# Minibinder design against a Eubacteriales nuclease domain protein

The target is a Phage-Barnase-EndoU-ColicinE5/D-RelE like nuclease 3 domain-containing protein from Eubacteriales, and the sequence used may be just one domain of it.

Target sequence: MKYIDYVPDIIESPDYVGINPNEDGTESVELIKRYRDNILVGIKLDEENGYLYVSTMHDIQEGKINRRLHSGRIKEFSVDTKENK

Starting design, a 93-residue minibinder: DLLLEKFKLLQEIFKVLKIKKEDFDPSGNINSKKKEKLYKFVKKNPKKFKKNFIFKLTFKYDKDKALILGIRIFKDENGKIIVFIYLEISKSN

Folding the sequences together gives this model.
């Protein structure tokens, strides 16, 4: 259960956050946090049933993080910046 | 924007709870002190909890096993706030 102890920490204080569309028109919150491995957590809202759920969780390569950061798909997480948006 | 609103609330809930695996008893129920902390947070923030809040993590870590972490916050028919926080292991086969 390698990732279960990380999920609360990732949700509380991710290093990067983005909101990204899926193919079906829904959106996901992407959370990325750097540990020894870089871990991505995706969160979706099931609007029909009214609940949040973790839709994906896996490692992510550094190059992919940098590309997403450069393109603006994700941004560095900041309490002050996040509250303005 | 509803997704972002609920995600921000989820972040606040986890910050209040500081969940650790040791916080759950063998039946998967969170200890009463953490449950009380969440209950107090909900009472102090009624505007954020006008609608039910439900969060679910299902994490498959073996071919036939899954870990389920759930948080449910709702009001009963009398307007009383009910808080459930649970951790369980289920077989998905």

The site combines target helix residues, including I4, V7, P8, I11 and E12, with strand residues, including V29, I43, L45, L52 and V54. The binder meets it mainly with its first helix and first strand. All structures and outcomes here are model predictions, and none has been tested experimentally.

## 1. Y86E

With Y86E, predicted affinity is essentially unchanged. In the binder's third strand, neither tyrosine nor glutamate makes a steady target contact, which probably explains why the added charge matters so little. The starting design remains the best so far.

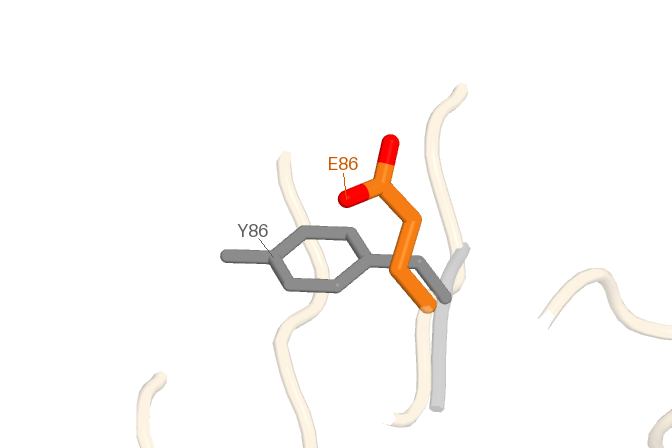
Y86E, with no target residue close enough to draw; close-ups show the old side chain in gray, the new one in orange and target residues in blue. Throughout, dashed lines are the polar contacts of just the one model drawn; the text counts only contacts that most of the models share.

## 2. L3Q, L4F and I19L

Together, L3Q, L4F and I19L are predicted to weaken binding. In the binder's first helix, L3 packs against target E27, S28, V29, K44 and L45. Glutamine adds hydrogen bonds to the target backbone at E27 and I43 but gives up S28, V29 and K44, while binder L2 loses target L45. F4 still meets target I19, and the loop leucine only grazes target P8, as the isoleucine does. Lost packing may outweigh the new hydrogen bonds, although no mutation is isolated. The set is dropped.

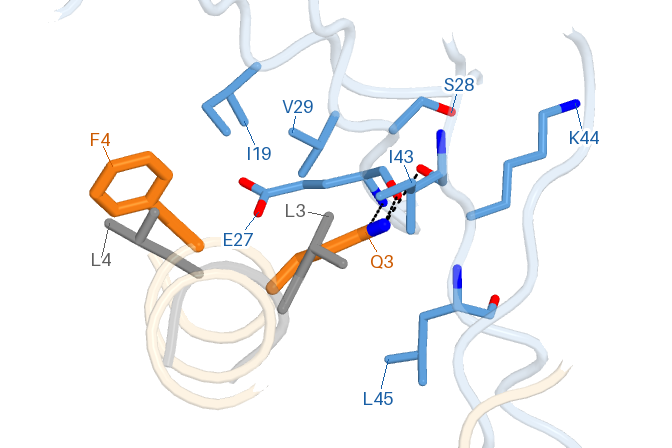
L3Q and L4F near target I19, E27, S28, V29, I43, K44 and L45.

## 3. F7I, F14I, I54N and L57I

This design combines F7I, F14I, I54N and L57I, and it ranks worse. In the binder's helix, I7 trades target L31 and K82 for L52, and I14 no longer reaches target E12. In its first strand, N54 adds a hydrogen bond to the target G50 backbone, and I57 retains target V7 and V54. The smaller helix side chains may fit less well, but the cause is unresolved. None is kept.

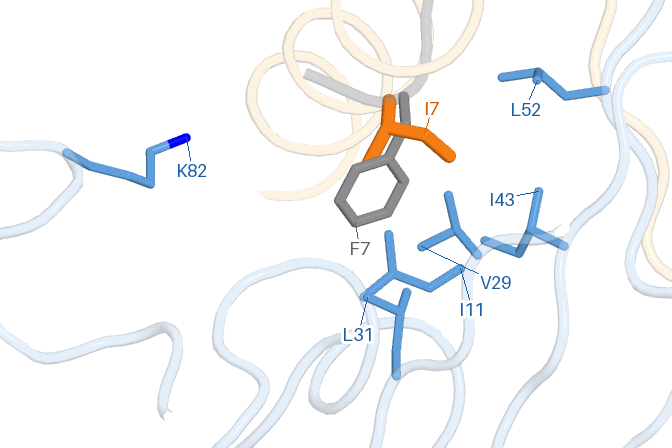
F7I among target I11, V29, L31, I43, L52 and K82.

## 4. F14M, N52G and I54K

With F14M, N52G and I54K, the modelled interaction gets stronger. Binder K54 preserves the backbone pairing with target L52 and the packing on Y51, and adds contact with G50 and a hydrogen bond to the N49 backbone. Lysine's long carbon chain and polar tip plausibly suit this edge of the site.

Binder M14 holds target P8 and I11 but loses E12, and loop position 52 has no steady contact either way. Binder I19 also gains packing on target P8, and F55 on target I11. The credit is shared, and all three mutations carry forward.

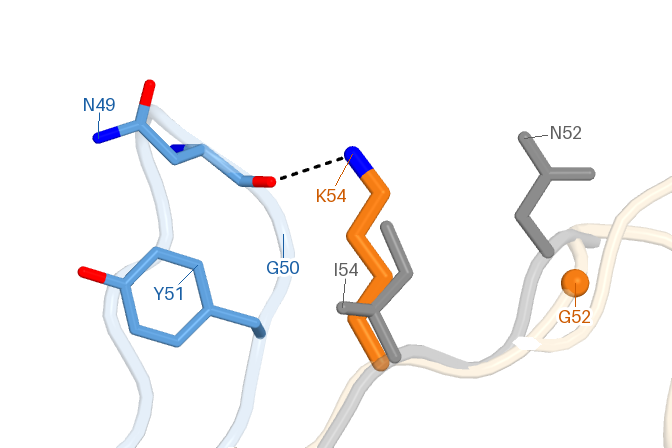
I54K and N52G near target N49, G50 and Y51.

## 5. L3Q, F7L, K20E and L57Q

Predicted affinity decreases sharply with L3Q, F7L, K20E and L57Q. The binder cannot be placed reliably, so its new contacts are unknown. Beforehand, its L3 lies across target E27 to V29, F7 against V29, L31 and I43, and L57 against I4, V7 and V54; loop residue K20 has no steady partner. Making two packing leucines polar is a plausible cause. The set is discarded.

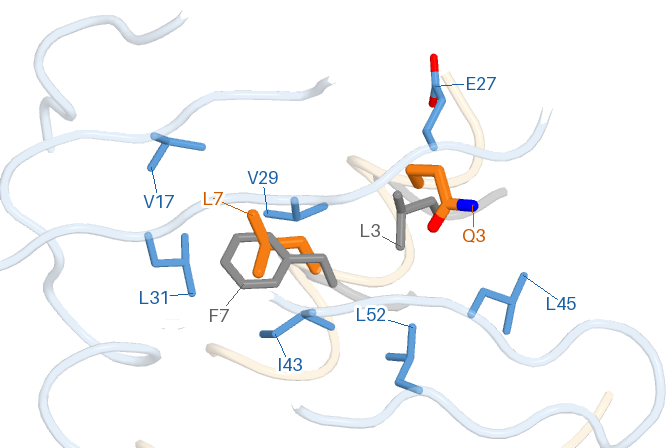
L3Q and F7L near target E27, V29, L31, I43, L45 and L52.

## 6. F59Q

F59Q is predicted to strengthen binding. In the binder's first strand, phenylalanine touches target M1, Y3 and M57. Glutamine keeps Y3 and M57, while binder M14 gains contact with target E12. The aromatic ring appears unnecessary here, though these small shifts do not clearly explain the gain. This becomes the best design so far.

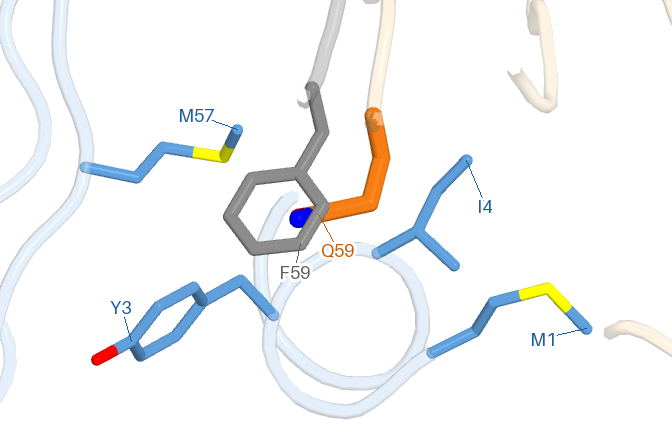
F59Q beside target M1, Y3, I4 and M57.

## 7. F7V

The F7V design ranks about the same. Valine in the binder's helix keeps target V29 and I43 and exchanges L31 for L52. This hydrophobic patch apparently accepts a smaller side chain, so size at position 7 alone is an unlikely explanation for design 3. F7 is retained.

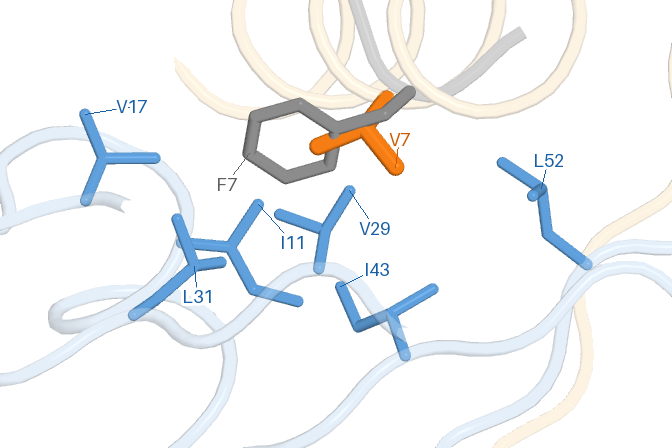
F7V among target I11, V17, V29, L31, I43 and L52.

## 8. M14Q, K18E and L57E

M14Q, K18E and L57E make the modelled interaction much weaker. Binder Q14 only brushes target P8 and E12, E18 loses the salt bridge to target E12, and E57 loses the packing on target I4, V7, V54 and M57. The binder shifts, bringing its I71, I73 and I81 onto the target while F53 leaves target L52. Charge repulsion at E12 and a carboxylate facing hydrophobic residues could both contribute. None carries forward.

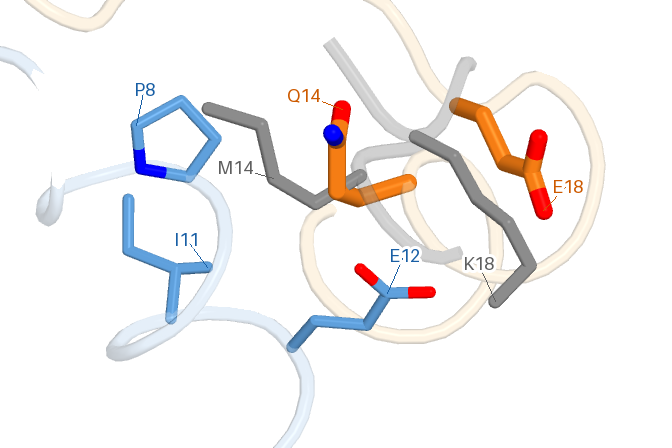
M14Q and K18E near target P8, I11 and E12.

## 9. D1S, K21L, N31L and K91P

Predicted affinity increases with D1S, K21L, N31L and K91P. At the binder's N-terminus, serine replaces a negative charge close to target E27 with a hydrogen bond to it. Loop residue L21 gives up lysine's salt bridge with target D5 but packs on both I4 and D5. Binder positions 31 and 91 have no steady target contact before or after. Reduced repulsion and added packing are reasonable explanations, though neither is tested alone. All four join the best design so far.

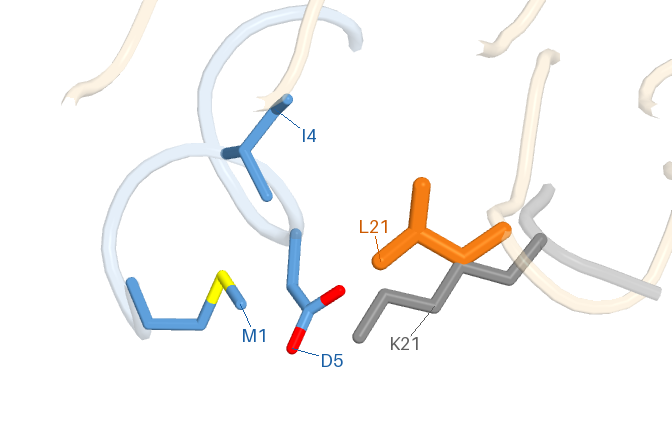
K21L beside target M1, I4 and D5.

## 10. I19G

I19G is predicted to weaken binding. Isoleucine in this binder loop rests on target P8, whereas glycine has no side chain to do so and may also loosen the loop. A new contact between binder Q59 and target I4 apparently does not compensate. I19 stays.

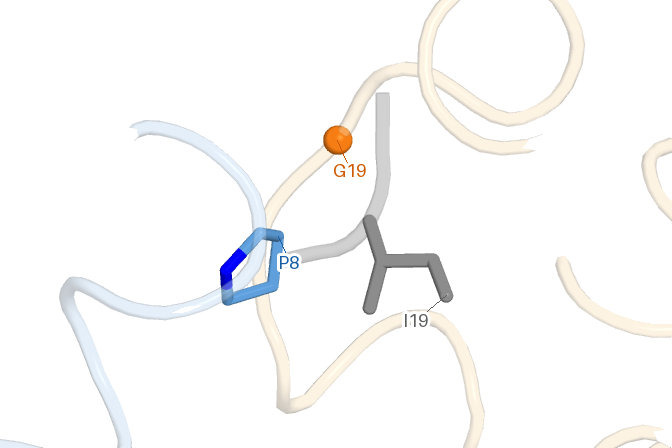
I19G next to target P8.

## 11. L10I

With L10I, the design ranks far worse. Leucine in the binder's helix packs between target I11 and L52, and with isoleucine no dependable binding arrangement emerges. Both are hydrophobic and equal in size, so shape is the likely issue: isoleucine branches next to the backbone, which may spoil the fit or the helix. L10 is kept.

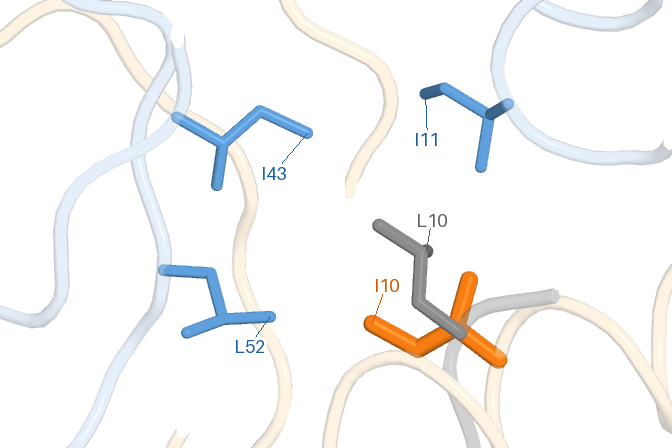
L10I among target I11, I43 and L52.

## 12. K6Q, L10V, F53L and L87F

Combining K6Q, L10V, F53L and L87F greatly decreases predicted affinity. The binder's position again becomes uncertain. Its original K6, L10 and F53 all touch target L52, while L87 in the third strand barely reaches target I4. Valine branches as isoleucine does, so L10V fits the pattern of design 11, but the other mutations may contribute. The set is dropped.

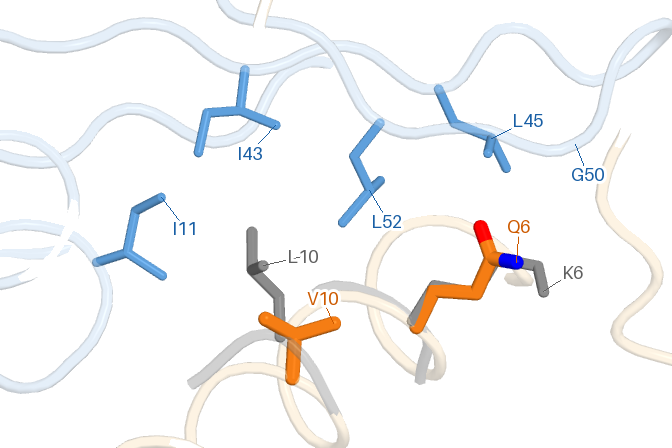
K6Q and L10V near target I11, I43, L45, G50 and L52.

## 13. F7G, F55M and L57I

F7G, F55M and L57I are predicted to weaken binding substantially. Binder G7 loses target V29, L31 and I43 and only skims L52. In the binder's first strand, M55 keeps target L52 but loses I11 and V54, and I57 loses M57. Although binder Q11 gains contacts with target E12, the hydrophobic center is thinned in several places, probably accounting for the decline. Glycine may also destabilize the helix. None is retained.

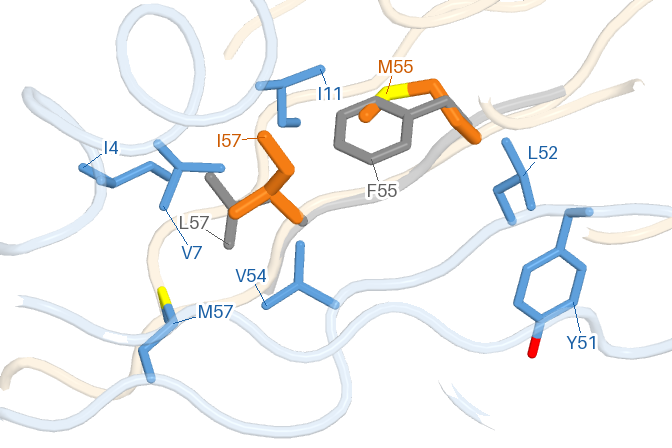
L57I and F55M near target I4, V7, I11, L52, V54 and M57.

## 14. L67K

The modelled interaction gets far weaker with L67K. Leucine in the binder's second strand packs on target I4, whereas lysine finds no steady partner. The binder shifts, its M14 and K18 lose target E12, and its I19 loses P8. New contacts near target L45 and G50 seem a poor substitute. L67 may help hold the binder against the target helix, and it stays.

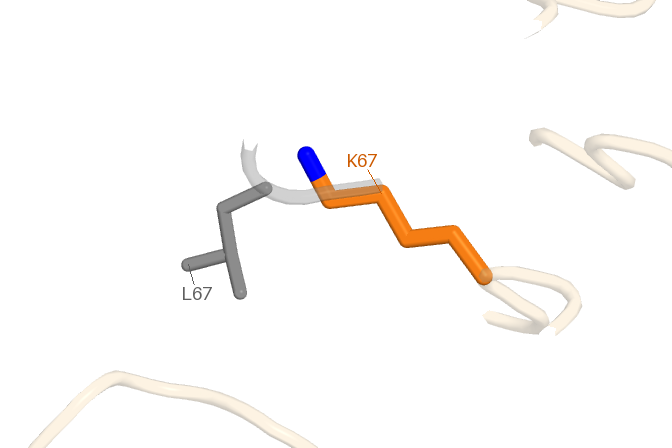
L67K, with the old binder overlaid on the new pose and no target residue close enough to draw.

## 15. F7L, Q11N, K15Q and L69M

The design carrying F7L, Q11N, K15Q and L69M ranks much worse. In the binder's helix, L7 loses target L31. The shorter N11 hydrogen-bonds to the target backbone at I11 and E12 but loses the packing on I11 and F77. Binder Q15 still touches target E12, now without a positive charge, and M69 in the second strand loses faint contacts with target I4 and P8. Since F7V loses L31 at no clear cost, the other changes are plausible suspects, but none is isolated. All are discarded.

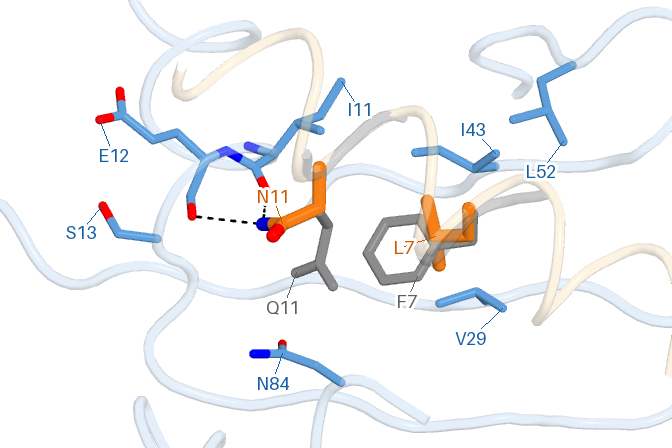
Q11N and F7L near target I11, E12, V29, I43 and L52.

## 16. Y61M

Y61M sharply decreases predicted affinity. Tyrosine in the binder's first strand packs on target M1, and methionine makes no steady contact. The ring may support this end of the interface or the binder's own fold; the lost contact alone hardly explains so large an effect. Y61 is retained.

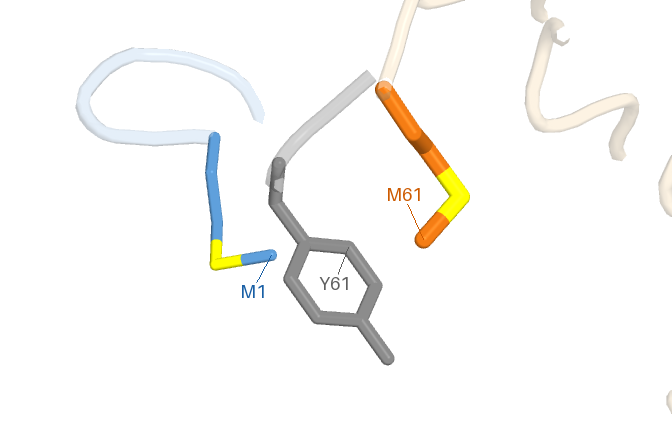
Y61M beside target M1.

## The best design

Design 9 is the best overall. It carries D1S, F14M, K21L, N31L, N52G, I54K, F59Q and K91P, ranks far better than the start, and has a confidently predicted interface.

Final sequence: SLLLEKFKLLQEIMKVLKIKLEDFDPSGNILSKKKEKLYKFVKKNPKKFKKGFKFKLTQKYDKDKALILGIRIFKDENGKIIVFIYLEISPSN

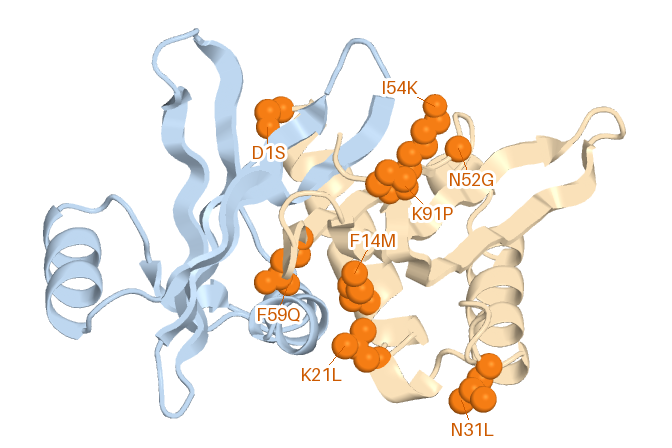
The final complex, with the target in pale blue, the binder in pale orange and side chains that differ from the start as orange spheres.

## What this target wants from a binder

The predictions favor a hydrophobic center, with binder L10 between target I11 and L52, and F55 and L57 beside backbone pairing to target L52 and V54. Single mutations most clearly support keeping binder L10, I19 on target P8, L67 on target I4 and Y61 on target M1. Binder position 7 accepts phenylalanine or valine against target V29 and I43, and position 59 does better with glutamine than phenylalanine.

At the edges, evidence from combined mutations favors binder S1 near target E27, K18 opposite E12, K54 near N49, M14 on P8 and I11, and L21 on I4. It also supports retaining binder L3 and Q11.

The predictions argue against branching next to the backbone at binder position 10, glycine at 19, methionine at 61 and lysine at 67. More tentatively, they disfavor polar replacements for binder L3 and L57, glycine at 7, and negative charges facing target E12 or E27.